Researcher: The starting design is an antibody Fv against a Mycobacteriales protein containing the N-terminal domain of the transcription regulator GlnR.

Target: MDLLLLTADPNPESVLPSLSLLAHNVRVAPTEVSSLMEAGNADVALVDARADLAAARGLCRLLGSTGSSVPVAAVLTEGGLVAVNADWGIDEFLLPGTGPAELDARLRLLVVRTRGVAAEETSGKVTLGSWSSTRGRTPRDCVDVPST

Starting design: VH: DVQLQESGPSLVKPSQTLSLTCSVTGDSVRNRAVSWIRKFPGNRLEYMGYVIGDGTPHYNPSLKSRISITRDTSKNQYYLDLNSVTTEDTATYYCANFFFEYWGQGTLVTVSA VL: DIVLTQSPATLSVTPGNSVSLSCRASQSVGDRLHWYQQKSHESPRLLIKYASTLESGIPSRFRGRGRGTRFRLSINSVETEDFGMYFCQQSKSSTLTFGGGTKLEIK

The predicted pose of the binder on its target:
Amino acid sequence: MDLLLLTADPNPESVLPSLSLLAHNVRVAPTEVSSLMEAGNADVALVDARADLAAARGLCRLLGSTGSSVPVAAVLTEGGLVAVNADWGIDEFLLPGTGPAELDARLRLLVVRTRGVAAEETSGKVTLGSWSSTRGRTPRDCVDVPST
Amino acid sequence: DVQLQESGPSLVKPSQTLSLTCSVTGDSVRNRAVSWIRKFPGNRLEYMGYVIGDGTPHYNPSLKSRISITRDTSKNQYYLDLNSVTTEDTATYYCANFFFEYWGQGTLVTVSA
Amino acid sequence: DIVLTQSPATLSVTPGNSVSLSCRASQSVGDRLHWYQQKSHESPRLLIKYASTLESGIPSRFRGRGRGTRFRLSINSVETEDFGMYFCQQSKSSTLTFGGGTKLEIK
Repeated sequence: MDLLLLTADPNPESVLPSLSLLAHNVRVAPTEVSSLMEAGNADVALVDARADLAAARGLCRLLGSTGSSVPVAAVLTEGGLVAVNADWGIDEFLLPGTGPAELDARLRLLVVRTRGVAAEETSGKVTLGSWSSTRGRTPRDCVDVPST
Repeated sequence: DVQLQESGPSLVKPSQTLSLTCSVTGDSVRNRAVSWIRKFPGNRLEYMGYVIGDGTPHYNPSLKSRISITRDTSKNQYYLDLNSVTTEDTATYYCANFFFEYWGQGTLVTVSA
Repeated sequence: DIVLTQSPATLSVTPGNSVSLSCRASQSVGDRLHWYQQKSHESPRLLIKYASTLESGIPSRFRGRGRGTRFRLSINSVETEDFGMYFCQQSKSSTLTFGGGTKLEIK
């Protein structure tokens, strides 16, 4: 899958080291509003929230303001987890030390959960071994995540 | 699919403000971000700026002293204001979604005395 | 600003033949280079994003390649509907810029 990683770190591999062990395409961009244009070519947006929680929260919220339905995951330290709430508008969080199997599983489930389940329920289509690309209402709204 | 439509005057006098509206329809998830691009006579394209859903704008530095891009989410409309125009601002003006996938048909604005 | 230089300015081709259009950047843009088609009296149409990714609904006869400062758009077996202007555009800088265009016309 195509991943957009938003980070100011001069060594982007340090954000989620396990990504280097996976077969995903990772596109790195700075933590600027103009970088959000690249979400249109991404399956998941990853926001580096390890160092500047306020800036990361702002960027996560802005992703929803671009008209993209891309799922958003924040990369947080353990200490940063206490600051996360529904106002972030994220679909997942990840720790930098997450192992490659867990990381890959979370990314796959994140994509399925945010675009597949609700659309499948509204369309009535089920395809064994694959997701339907038929669109219904915005998925999940049924994930009871307050939007702001 | 998203539909975008530019509207506004086709003729503006020098030193006045050029004001255009982009109306956005057709998306079950409303388009929350709009970009403005213009095409000069001679086929030169220029990125002007954008505004995203929270009202945050970005402007081409060449226009930053004269440009304002704003929105009204209740009407799903986006506005371009370009102050102190000259004949050099004669162009076809386009609005597009943030990702440049959908473009309006364009509106020709002529700046002439 | 990152300057994009397209060549040739005009390219004449007989339908059925193949062509290649060039775009050169004044500094590296990585793969953040996109191609648009614009026919007379129409709006620009996104063809290729990120140097080589074909936009949905674009025919497979279009192909992009390149990285850094040199990019090419190829059209295999040009069809009559392909005639028009072609622009490259970079998104490496927050100040987006376009190339001057290549006119593809019937020979």

How does it sit?

Modeller: The heavy loops cover the target's helical residues Val33, Leu36, Met37 and Leu62, reaching Ser65 and Thr66. The light chain meets Arg27 and Glu38. Numbering is sequential along each chain, and residues not marked heavy or light are the target's. All structures and outcomes here are computed, with nothing measured.

Researcher: Would heavy Phe99Met/light Arg32Lys be preferred over the start, our first reference?

Modeller: No, predicted binding is far weaker. Heavy Phe99 lies against Met37, Gly40 and Thr66, while light Arg32 forms a salt bridge with Glu38. The variant has no reliable pose, and neither change can be singled out.

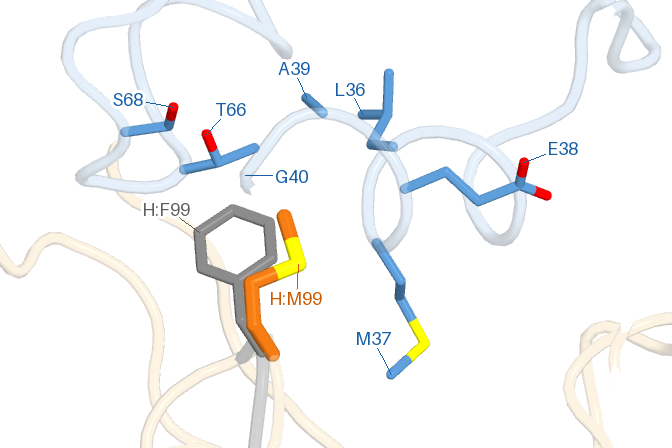
Heavy Phe99Met near Met37, Gly40 and Thr66, with the old side chain gray, the new orange and target residues blue. Only one of the repeated predictions is pictured each time, with dashes for its possible hydrogen bonds; the text counts only contacts that most of the models share.

Researcher: Does heavy Phe99Ile alone hold the target more firmly?

Modeller: No, far less firmly in the prediction, again without a dependable pose. In this background, the smaller side chain may not make up for the ring's packing.

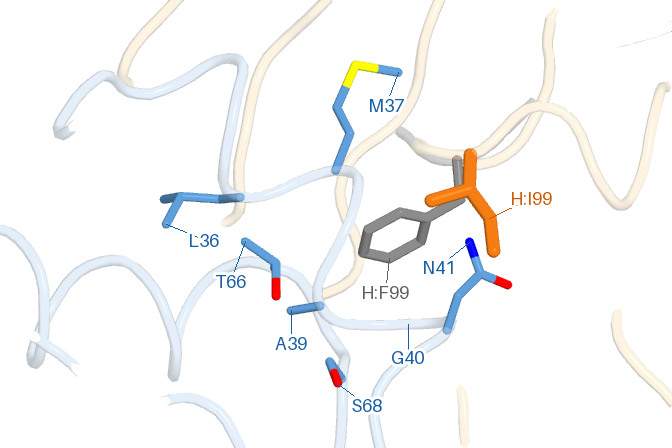
Heavy Phe99Ile near Met37, Gly40 and Thr66.

Researcher: After heavy Phe99Trp, does the binder attach better?

Modeller: No, it is expected to attach far less well. Tryptophan keeps most of the packing and hydrogen-bonds to the Met37 backbone, so the contacts don't explain the loss.

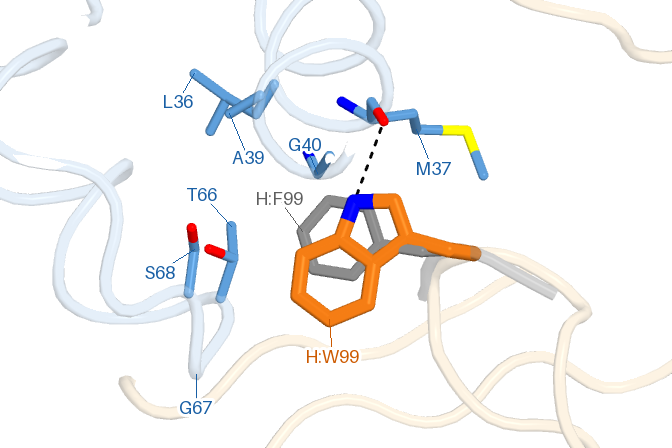
Heavy Phe99Trp near Met37, Thr66 and Ser68.

Researcher: Would heavy Ile52Phe/light Lys92Leu be preferred?

Modeller: Yes, it is predicted to bind better and becomes the reference. Heavy residue 52, in CDR-H2, keeps Leu62 and Ser65 and now reaches Val33 and Thr66, plausibly filling a largely nonpolar patch. Light residue 92, previously without steady contact, hydrogen-bonds to Ser34 through its backbone. Either change could be responsible.

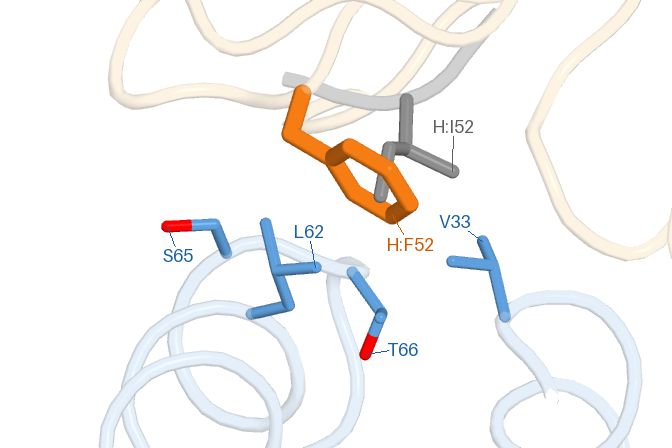
Heavy Ile52Phe with Val33, Leu62, Ser65 and Thr66.

Researcher: Does heavy Arg32Leu/light Ser91Leu give a firmer hold?

Modeller: No, the modelled hold is about the same, so the reference stays. Heavy residue 32 goes from resting on Gly67 to merely grazing that area, while light Leu91 adds packing against Met37. The effects may cancel, or both be small.

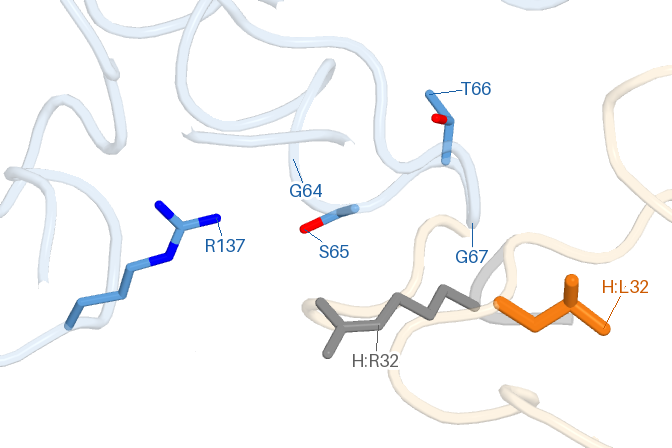
Heavy Arg32Leu near Ser65, Thr66 and Gly67.

Researcher: Does heavy Asp54Lys/light Ser94Asp improve attachment?

Modeller: No, predicted attachment is far poorer, with no trustworthy pose. Heavy Asp54 rests on Ser65, and light Ser94 hydrogen-bonds to Glu32 and the backbone of Val33 and Ser34. An aspartate could repel Glu32, though the lysine may also hurt.

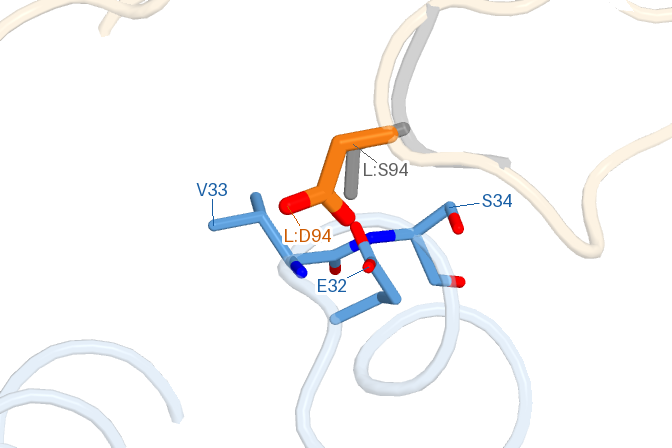
Light Ser94Asp, laid onto the earlier pose, near Glu32, Val33 and Ser34.

Researcher: Would heavy Arg30Tyr/light Arg32His be favored?

Modeller: No, the reference is predicted to bind far better, and the variant's placement is uncertain. Heavy Arg30 has no steady contact, whereas light Arg32 bridges Glu38 and the Val28 backbone. That makes the shorter, mostly neutral histidine the likelier cause.

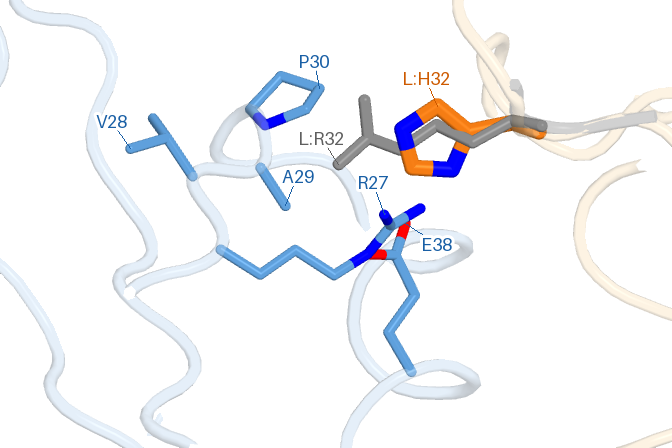
Light Arg32His, laid onto the earlier pose, near Val28 and Glu38.

Researcher: Is the target held more firmly with heavy Phe52Trp/Phe98Asn?

Modeller: No, far less firmly by prediction, and no convincing pose emerges. Heavy Phe98, in CDR-H3, covers Leu36, Met37 and Thr66, which a small polar asparagine probably suits poorly. Tryptophan might also crowd the patch around Val33 and Leu62.

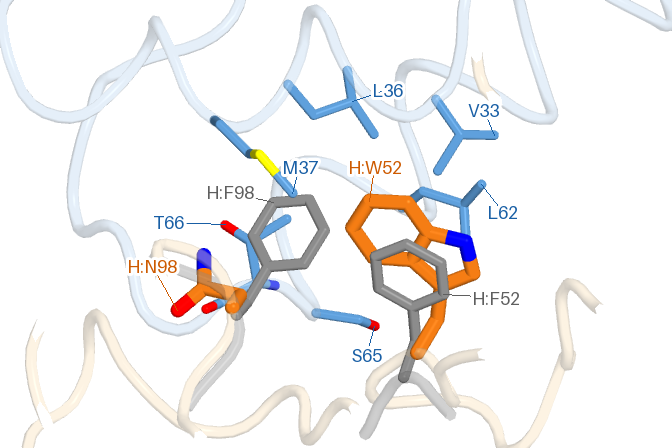
Heavy Phe52Trp/Phe98Asn, laid onto the earlier pose, near Val33, Leu36, Met37 and Leu62.

Researcher: After heavy Tyr50Phe, does it attach better?

Modeller: Yes, predicted attachment improves, making this the reference. Both rings touch Val33 and Met37, and heavy His58 now joins them at Val33. The tyrosine's initial hydrogen bond to Ser34 is already absent in the previous reference, so removing its hydroxyl may spare the cost of burying a polar group.

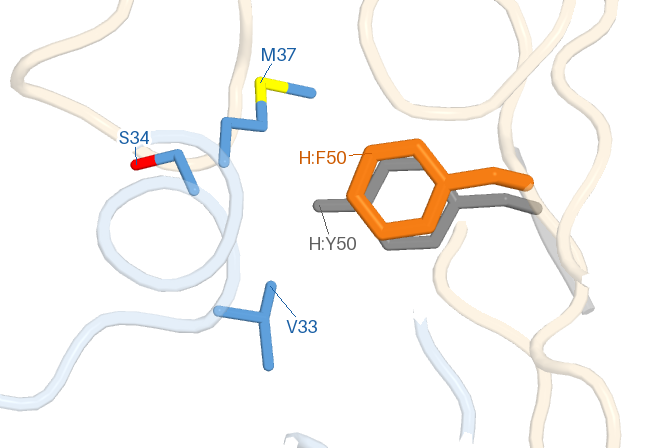
Heavy Tyr50Phe with Val33, Ser34 and Met37.

Researcher: Would light Arg32Thr/Tyr50His be preferred?

Modeller: No, the reference has better predicted binding. Light Thr32 touches only Thr134, giving up Val28, Ala29 and the Glu38 salt bridge. Light His50 keeps the tyrosine's packing on Arg27 and Glu38 and adds a hydrogen bond to Glu38, apparently insufficient compensation.

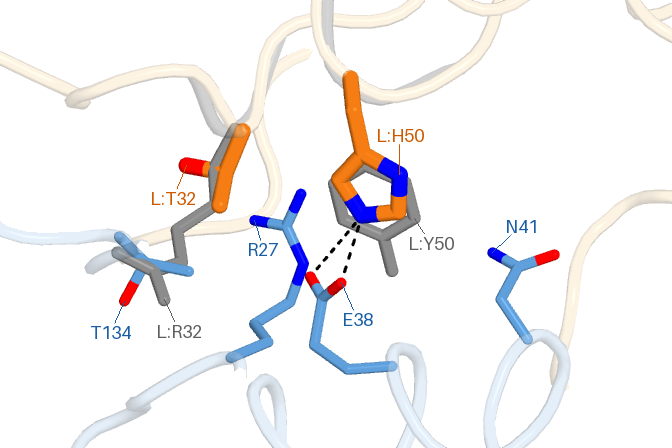
Light Arg32Thr/Tyr50His, with the old binder laid onto the new pose, near Arg27, Glu38 and Thr134.

Researcher: Does heavy Arg30Lys/light Arg32Gly tighten the hold?

Modeller: No, the computed hold is weaker. Light Gly32, lacking a side chain, only brushes Glu38. Heavy residue 30 loses the backbone hydrogen bond it makes to Gly67 in this reference, and heavy Gly53 loses its bond to Ser65, so both chains may contribute.

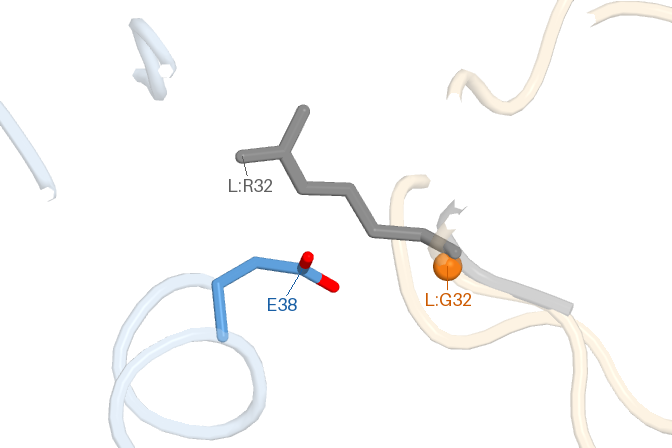
Light Arg32Gly, with the old binder laid onto the new pose, beside Glu38.

Researcher: Does heavy Phe99Ile/light Ser91Thr improve attachment?

Modeller: Yes, it is predicted to attach better and becomes the reference. Heavy residue 99 keeps Met37 but releases Gly40 and Thr66. Light Thr91 retains its backbone bond to Ser34 and adds packing on Met37, perhaps through its extra methyl. Heavy Phe99Ile alone fares far worse in the starting design, so its effect seems to depend on this partner or the intervening changes.

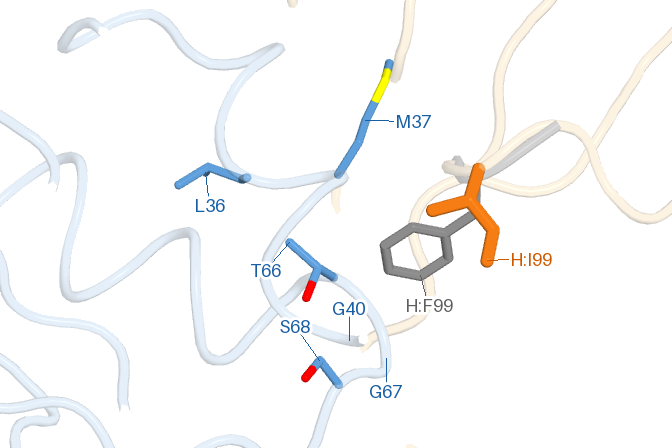
Heavy Phe99Ile near Met37, Gly40 and Thr66.

Researcher: Would heavy Phe52Leu be favored?

Modeller: No, the reference is expected to bind better. Leucine retains Leu62, Ser65 and Thr66 but loses Val33 and Leu36, suggesting that the ring's reach across this hydrophobic patch matters.

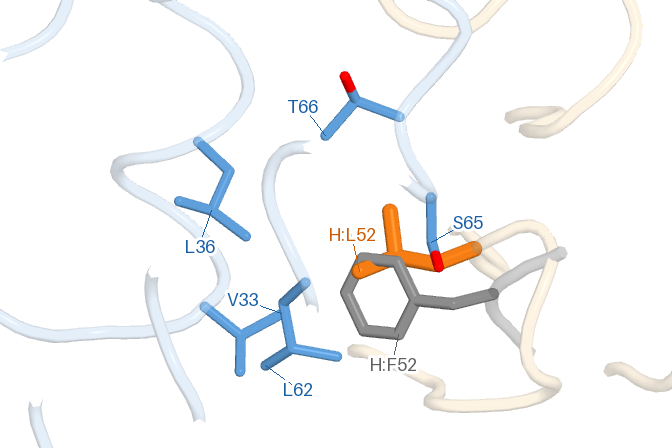
Heavy Phe52Leu with Val33, Leu36, Leu62, Ser65 and Thr66.

Researcher: Is the hold firmer with heavy Asp54Leu?

Modeller: No, it is predicted to loosen. Aspartate rests against Ser65, while leucine only skims Ser65 and Arg61. This polar edge probably offers a hydrophobic side chain little.

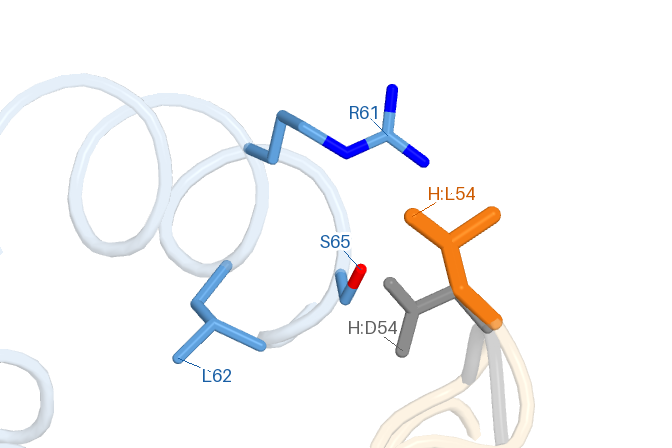
Heavy Asp54Leu near Arg61, Leu62 and Ser65.

Researcher: After light Arg32Gly/Ser93Val, does it attach better?

Modeller: No, modelled attachment is far worse, without a credible pose. Light Ser93 makes only glancing contact with Glu32 and Ser34, so losing the arginine's bonds is the likelier cause, though valine may add to it.

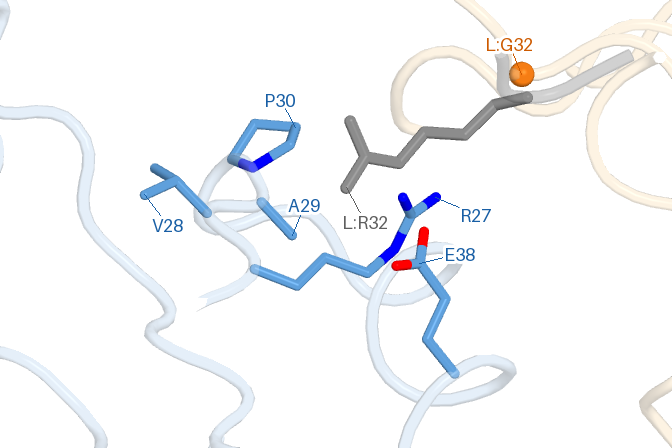
Light Arg32Gly, laid onto the earlier pose, near Val28, Ala29 and Glu38.

Researcher: Would light Arg32Tyr be preferred?

Modeller: No, predicted binding is far weaker, and the pose is unreliable. This change isolates the arginine. Despite the like charge of nearby Arg27, its long, positive side chain seems well suited to linking Glu38 with the Val28 backbone.

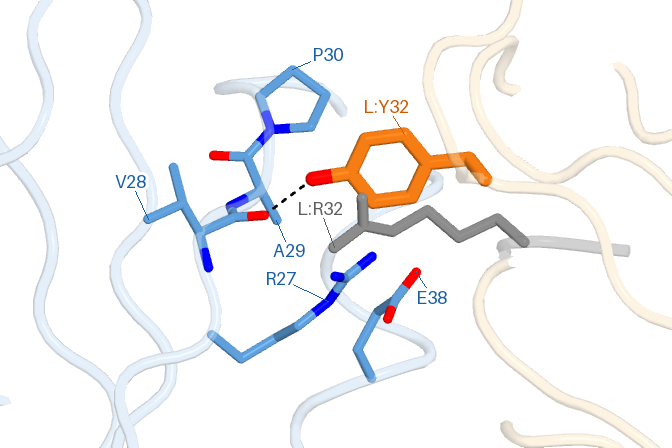
Light Arg32Tyr near Arg27, Val28 and Glu38.

Researcher: Does heavy Asp54Tyr hold the target more firmly?

Modeller: No, less firmly in the prediction. Tyrosine still meets Ser65 but gains nothing, and heavy Thr56 loses Leu62. A small, acidic residue may suit this edge better.

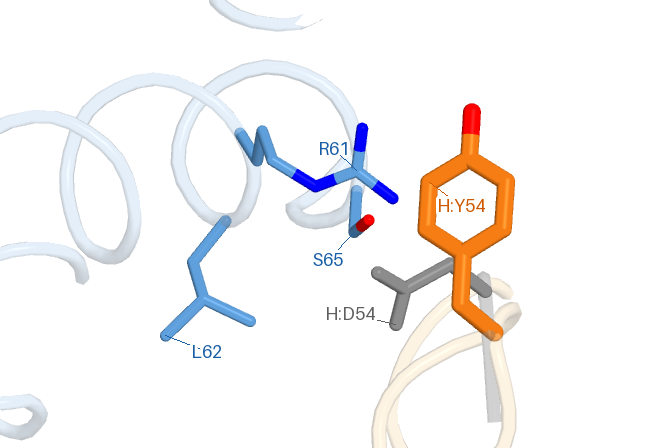
Heavy Asp54Tyr near Arg61, Leu62 and Ser65.

Researcher: Which design is best overall?

Modeller: The one carrying heavy Tyr50Phe/Ile52Phe/Phe99Ile and light Ser91Thr/Lys92Leu. It is predicted to bind far better than the start, with a confidently modelled interface.

Final design: VH: DVQLQESGPSLVKPSQTLSLTCSVTGDSVRNRAVSWIRKFPGNRLEYMGFVFGDGTPHYNPSLKSRISITRDTSKNQYYLDLNSVTTEDTATYYCANFIFEYWGQGTLVTVSA VL: DIVLTQSPATLSVTPGNSVSLSCRASQSVGDRLHWYQQKSHESPRLLIKYASTLESGIPSRFRGRGRGTRFRLSINSVETEDFGMYFCQQTLSSTLTFGGGTKLEIK

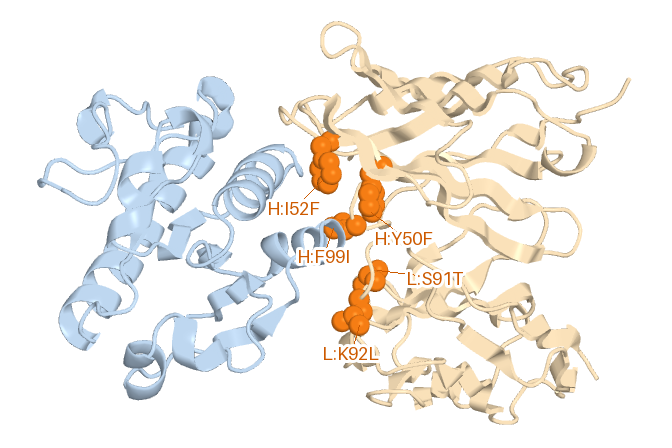
The final complex, with the target pale blue, the binder pale orange and side chains that differ from the start as orange spheres.

Researcher: What does this target want from a binder?

Modeller: The predictions favor hydrophobic cover over Val33, Leu36, Met37 and Leu62, supplied by phenylalanines at heavy 50, 52 and 98. Heavy Ile99 and light Thr91 work as a pair around Met37 in the final background. Polar contacts flank that core: light Arg32 with Glu38 and Val28, light Asp31 with Arg27, light Ser94 with Glu32 through Ser34, and the heavy Gly53 backbone with Ser65.

They disfavor every tested replacement of light Arg32, leucine at heavy 52, leucine or tyrosine at heavy 54, and, in the starting background, tryptophan or isoleucine at heavy 99. Less certainly, since the evidence comes from paired changes, they argue against a polar residue at heavy 98 or an acid at light 94.